# Mutating a nanobody against a helix-turn-helix protein

The target is a helix-turn-helix domain-containing protein from Saccharothrix: MYHANDNRSPLWAYIEENLAELGLVPAQLADALGIHRSRFTDWKRGKSMSVETARAMAKFLGKPILDILVVSGVLTAEEANPSGTPRALYEYSDSALVFEVNRRLHARRQAGAGEPPSDGEPEVTR

The starting binder is a nanobody: QVKLQQSGGGLVQPGGSLRLSCAASESIANVRAAGWYRQAPGNQRELVATILRGGATLYADSVKGRFTISRDNAKNTVYLQMNNLEPGDTAVYYCNLVVRVSRGSSEHYWGQGTQVTVSS

This is the structural model for those sequences.
């Protein structure tokens, strides 16, 4: 018989992980949101929250409200990011960032100065 | 690794004021939390005040209305203004930053500590 020891709802797991990263406890979240602790029981069971509560929680945790709405089940991931928003900069390698900066500078030079493109040269981009 | 340099503690009479400062070696603009803890001899370290990235401030009940936390991102410095000090505020005060170090992971960085003594 196999059973995962962590059966927390996705919402409650998200909340606990963020609180732990901040060095805070659930009571402080309840105080900040102006809610009774019984709401935690609902969230542990996987029940959703209102948009107003999600907005307040996003402010408290320092997270985008759309992330809260997705993890609470109010929105799907696709609804929160229909265009496929690019990854955050810290998720790119240093060489990828340097390449993109050089590409942009080359495009600016072509538009304004006519300088031959350095990033237009063949590169090892495998 | 972020290094934190604290200043501003000392001895003060009850009812007095002190301002603690904590200068970071790196930008604090995007830290998840910046704040202050304190520890009296024989006690566990406790949260005194913190500012979260979203702007929310939290205070221990024992200091609400007397202490004010602030930060200056241009100077990479966190401040704790402590007014109407009481003997129970006597402790070593530590500044703390919570910094995202990788996807889904954060680390706590601590200052060296500064003694605050409120003598009656």
């Amino acid at each position: 018989m196999y059973h995962a020891n962590d059966n927390r709802s996705p919402l409650w797991a998200y909340i606990e992980e963020n609180l732990a990263e901040l060095g805070l406890v659930p009571a402080q979240l309840a105080d900040a949101l102006g809610i009774h602790r019984s709401r935690f029981t609902d969230w542990k069971r996987g029940k959703s929250m209102s948009v107003e509560t999600a907005r307040a929680m996003a402010k408290f945790l320092g997270k985008p409200i759309l992330d809260i709405l997705v993890v609470s089940g109010v929105l799907t991931a696709e609804e929160a990011n229909p265009s496929g928003t690019p990854r955050a900069l810290y998720e790119y390698s240093d060489s990828a960032l340097v390449f993109e900066v050089n590409r942009r500078l080359h495009a600016r030079r072509q538009a304004g100065a006519g300088e031959p493109p350095s990033d237009g040269e063949p590169e090892v981009t495998r | 690794q972020v290094k934190l340099q604290q200043s501003g503690g000392g001895l003060v009479q009850p009812g007095g004021s002190l301002r603690l400062s904590c200068a970071a070696s790196e930008s604090i603009a995007n830290v998840r939390a910046a704040g202050w803890y304190r520890q009296a001899p024989g006690n566990q370290r406790e949260l005194v005040a913190t500012i979260l990235r979203g702007g929310a401030t939290l205070y221990a009940d024992s200091v609400k209305g007397r202490f004010t936390i602030s930060r200056d991102n241009a100077k990479n410095t966190v401040y704790l203004q402590m007014n109407n000090l009481e003997p129970g505020d006597t402790a070593v005060y530590y500044c703390n930053l919570v910094v995202r170090v990788s996807r889904g992971s954060s680390e706590h960085y601590w200052g060296q500590g500064t003694q605050v003594t409120v003598s009656s």

The site combines nonpolar target residues (Leu22, Leu24, Phe60) with charged ones (Glu21, Lys59, Lys63), and includes a stretch from Tyr90 to Ser93. Numbering is sequential along each chain, rather than by an antibody scheme. All structures and outcomes here come from computation, not measurement.

Every mutation is in the binder, and each variant is compared with its parent, the best design so far.

## 1. A29E, L52I, G54A

Ala29 in CDR1 has no steady contact. In CDR2, Leu52 packs against the target's Leu24 and Phe60, while Gly54 grazes Lys59 and Gly62. These mutations make for a worse predicted binder. No reliable pose emerges, and the cause cannot be assigned to one change.

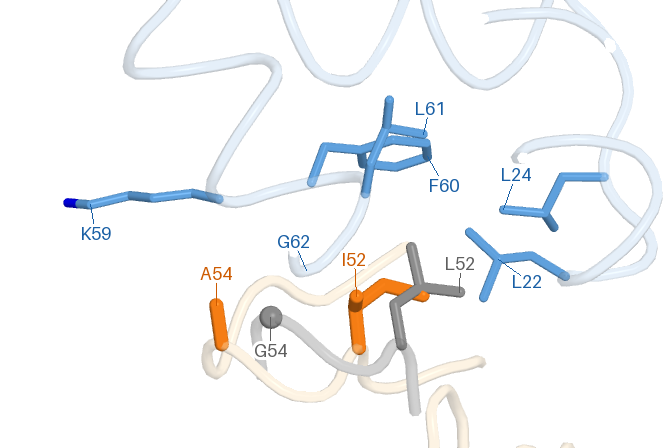
L52I and G54A near target Leu24, Lys59 and Phe60, with old side chains gray, new ones orange and target residues blue. In every panel, a dashed line is a polar contact in that particular model; a bond that most other predictions lack is treated as absent in the text.

## 2. R32W, L58E, R100F

Arg32 in CDR1 hydrogen-bonds to the target's Asn18, forms a salt bridge with Glu21 and rests on Leu22. Leu58 in CDR2 covers Leu24 and Phe60. Arg32 and CDR3's Arg100 both lie near the like-charged target Lys63. Relative to the parent, predicted binding deteriorates. The pose is uncertain, plausibly because polar bonds and nonpolar packing are disturbed together.

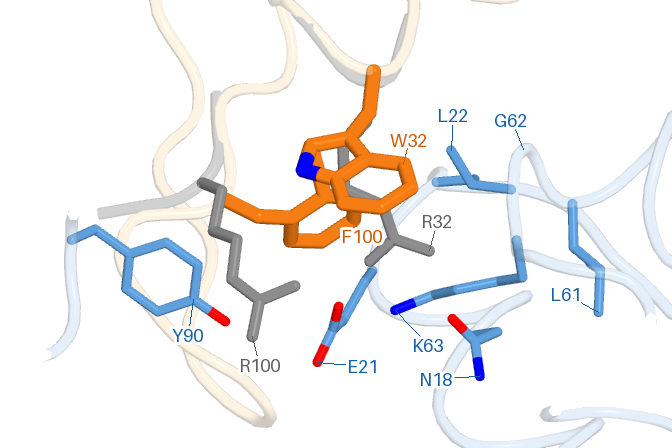
R32W and R100F laid onto the parent's pose, near target Asn18, Glu21 and Lys63.

## 3. R100W

Here only Arg100, beside the target's Lys63, changes. The mutation leaves an equally good predicted binder, and the parent stays. Tryptophan packs against Lys63 without charge repulsion, but the binder's Val98 loses contact with target Leu22, so the effects may cancel.

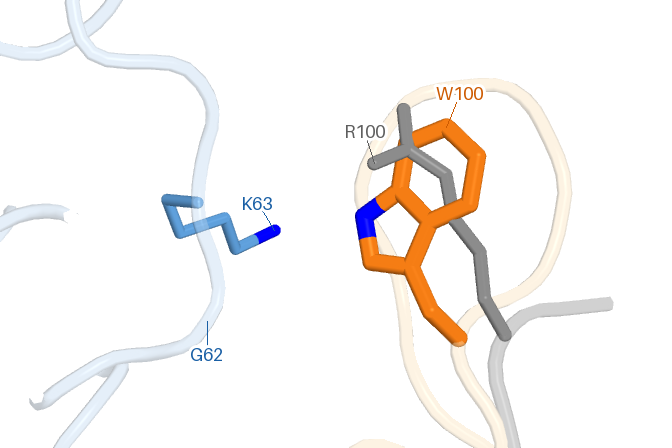
R100W near target Gly62 and Lys63, with the parent laid onto the new pose.

## 4. R32I

Isoleucine replaces the arginine that bonds to the target's Asn18 and Glu21. With it in place, the binder is predicted to underperform the parent. It finds no dependable pose. Isoleucine can form neither side-chain bond, suggesting that these outweigh any repulsion from Lys63.

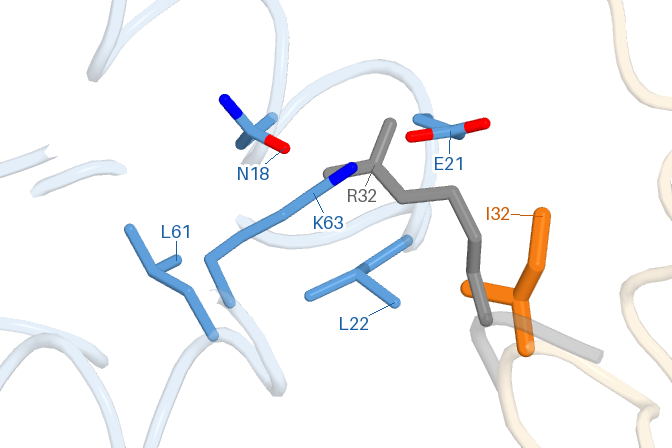
R32I near target Asn18, Glu21 and Leu22.

## 5. G54L, L58D, G104L

Gly54 skims the target's Lys59 and Gly62, Leu58 lies on Leu24 and Phe60, and Gly104 in CDR3 brushes Glu21. The combination makes for a worse predicted binder. Its placement is unresolved. Aspartate on a nonpolar patch is one suspect, though losing either flexible glycine could also matter.

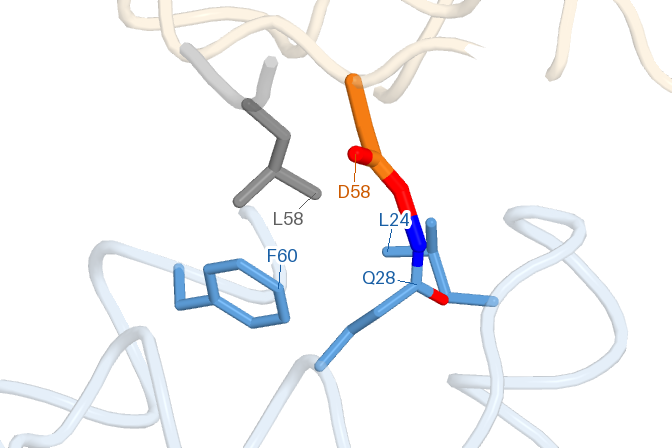
L58D near target Leu24, Gln28 and Phe60.

## 6. R53S, V98W, R100M

Arg53 in CDR2 grazes the target's Gly62. In CDR3, Val98 packs on Leu22 and Arg100 neighbors Lys63. Predicted binding deteriorates, with no convincing pose. Tryptophan may be too bulky for the valine's place, but it is not tested alone.

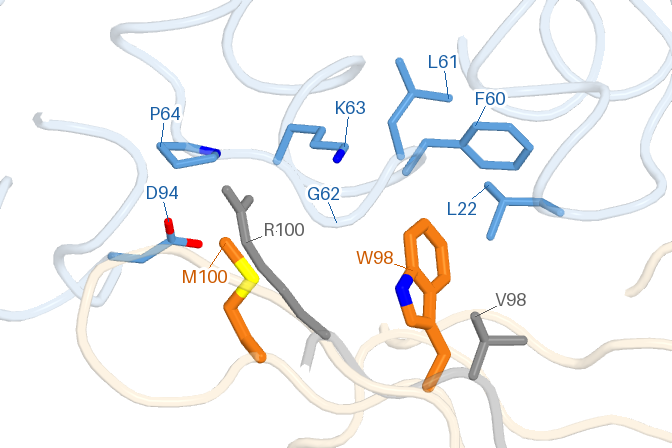
V98W and R100M near target Leu22, Phe60 and Lys63.

## 7. A33L, L52I, G54I

Ala33 in CDR1 lightly meets the target's Leu22, Leu52 sits against Leu24 and Phe60, and Gly54 brushes Lys59 and Gly62. These mutations leave a weaker predicted binder. No pose is trustworthy, perhaps because the added bulk and altered branching crowd the interface.

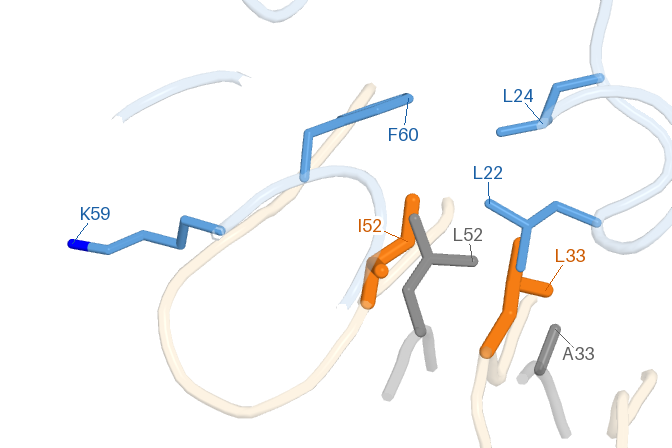
L52I and A33L near target Leu22, Leu24 and Phe60.

## 8. A56I

Ala56 in CDR2 has no steady contact with the target. With isoleucine in place, the binder is predicted to outperform the parent, and it becomes the new parent. Ile56 reaches the target's Lys59 and Phe60. The longer nonpolar side chain probably extends the patch covered by the binder's Leu52 and Leu58.

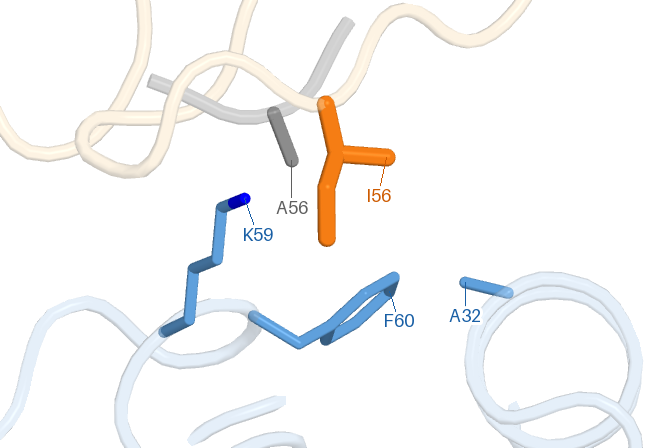
A56I near target Lys59 and Phe60.

## 9. G54M, I56T, S102D

Gly54 grazes the target's Lys59, Ile56 packs on Lys59 and Phe60, and Ser102 in CDR3 has no steady partner. The changes make for a worse predicted binder. Met54 rests on Lys59 and Asp102 just reaches the like-charged Glu91, while Thr56 lacks steady contact. Losing the isoleucine's packing is a likely contributor.

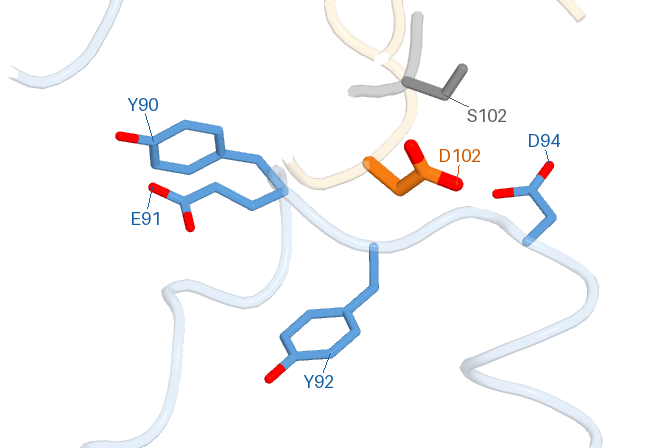
S102D near target Tyr90, Glu91 and Tyr92.

## 10. G104K

Gly104 lies at the fringe of the target's Glu21 and Lys63. Predicted binding persists unchanged, and the parent is retained. Lysine makes only the same glancing contacts, and the binder's Ser106 loses its hydrogen bond to Glu21. A charge apparently adds little without a firm partner.

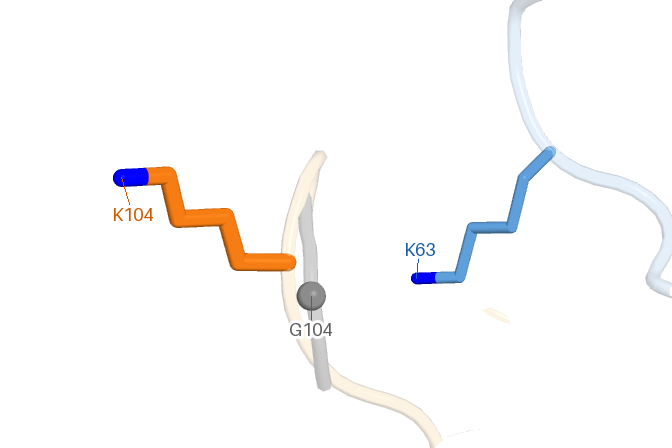
G104K near target Lys63, with the parent laid onto the new pose.

## 11. L52I

Leu52, against the target's Leu24 and Phe60, now changes on its own. The mutation leaves a weaker predicted binder. Ile52 keeps Phe60 but loses Leu24, so branching closer to the backbone seems to fit less well. This may also have contributed in variants 1 and 7.

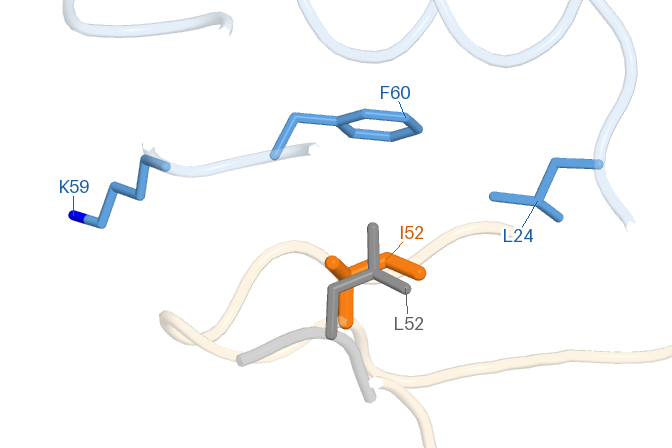
L52I near target Leu24 and Phe60.

## 12. G54A, R100Q, R103P

Gly54 brushes the target's Lys59, and Arg100 packs on Tyr90 near Lys63. Arg103 in CDR3 forms a salt bridge with Asp67 and contacts Glu91, but sits near the like-charged Arg87. With these mutations, the binder is predicted to outperform the parent, and all are carried forward.

The pose shifts. Ala54 packs on Lys59, Gln100 skims Gly62 and Lys63, and Pro103 rests on Tyr90 with a backbone hydrogen bond to Lys63. Less repulsion and a stiffer loop may repay the lost salt bridge, though no mutation can be credited alone.

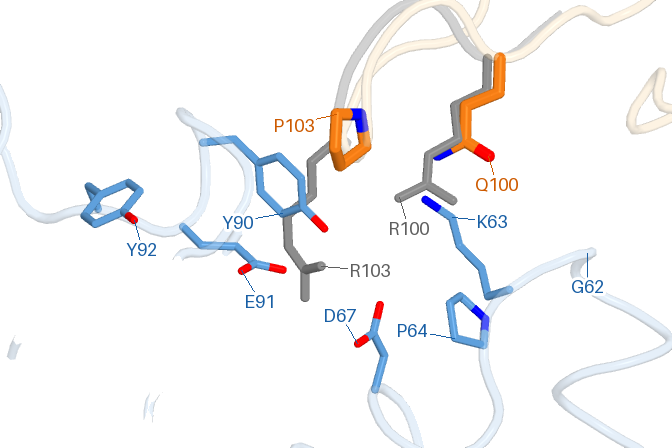
R103P and R100Q near target Lys63, Asp67 and Tyr90.

## 13. L58I, S106Q, H108Q

Leu58 covers the target's Leu24 and Phe60. In CDR3, Ser106 hydrogen-bonds to Glu21, and His108 to that residue's backbone. The mutations make for an essentially unchanged predicted binder and are not kept. In a shifted pose, Ile58 adds contact with Gln28, while both glutamines touch Glu21 without hydrogen bonds. Extra packing may offset the lost bonds.

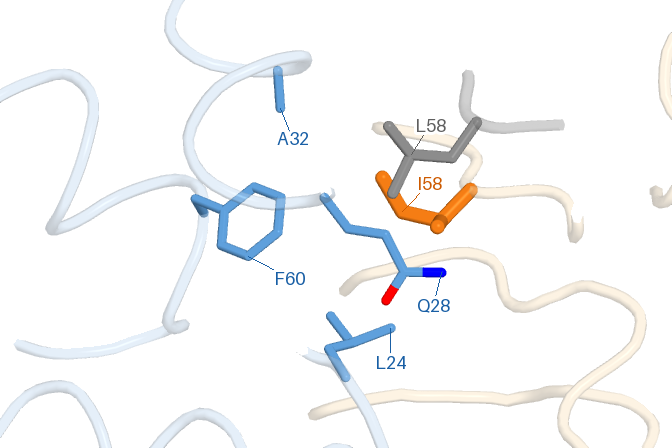
L58I near target Leu24, Gln28 and Phe60.

## 14. L58T

Threonine replaces the leucine lying on the target's Leu24 and Phe60. Relative to the parent, predicted binding deteriorates. Thr58 only grazes Leu24, Gln28 and Phe60. The binder's Arg32 gains packing on target Lys63, but Pro103 loses its bond there. Threonine is probably too small and polar for this patch.

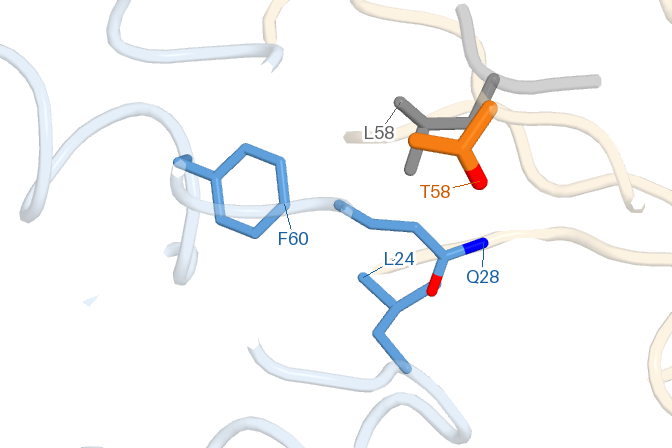
L58T near target Leu24, Gln28 and Phe60.

## 15. R32G, R53F, S105Y

Arg32 bonds to the target's Asn18, Glu21 and the backbone of Leu61, and packs on Leu22. Arg53 brushes Gly62, and Ser105 in CDR3 brushes Glu21. These mutations leave a far weaker predicted binder, without a credible pose. Removing Arg32 is the likeliest cause, given variant 4, although the new aromatic rings may contribute.

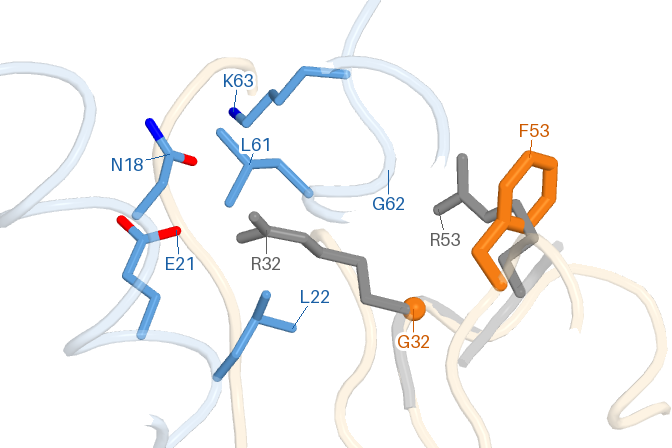
R32G and R53F laid onto the parent's pose, near target Asn18, Glu21 and Gly62.

## 16. R53K, A54E, E107R

Arg53 grazes the target's Gly62, Ala54 packs on Lys59, and Glu107 in CDR3 has no steady contact. With these changes, the binder is predicted to outperform the parent, and they are kept.

Lys53 still only grazes Gly62, Glu54 packs on Lys59, and Arg107 has no steady partner. As the pose shifts, Ile56 regains Lys59, Gln100 hydrogen-bonds to Lys63, and Pro103 gains Glu91 while losing its bond to Lys63. Glutamate may complement Lys59's charge, but no salt bridge appears, and the mutated residues' contacts do not explain the gain.

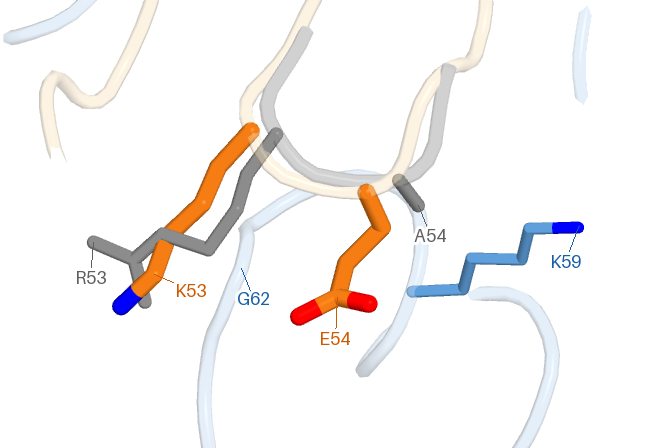
A54E and R53K near target Lys59 and Gly62.

## What the predictions favor

Variant 16 is the best design overall: QVKLQQSGGGLVQPGGSLRLSCAASESIANVRAAGWYRQAPGNQRELVATILKEGITLYADSVKGRFTISRDNAKNTVYLQMNNLEPGDTAVYYCNLVVQVSPGSSRHYWGQGTQVTVSS

It carries R53K, G54E, A56I, R100Q, R103P and E107R. It is predicted to bind far better than the starting nanobody, with moderate confidence in the modelled interface.

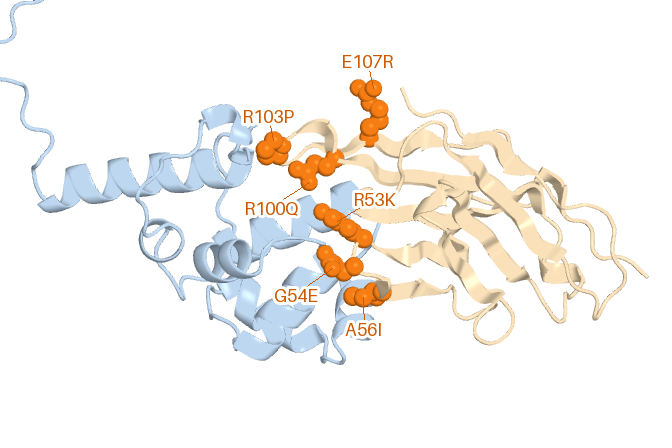
The final complex, target pale blue and binder pale orange, with side chains that differ from the start as orange spheres.

The predictions favor arginine at binder position 32, bonding to the target's Asn18, Glu21 and Leu61 backbone. Around the target's Phe60, they favor sizable nonpolar side chains: leucine at 52, isoleucine at 56, and leucine or possibly isoleucine at 58.

The binder's Ser106 and His108 supply hydrogen bonds to target Glu21, although these appear replaceable. Glu54 against target Lys59, neutral Gln100 beside Lys63, and Pro103 against Glu91, Tyr92 and Ser93 complete the interface, each supported only in combination with other mutations.

The changes to avoid, on these predictions, are replacing Arg32, swapping Leu52 for isoleucine, and putting small polar or acidic side chains at 56 or 58.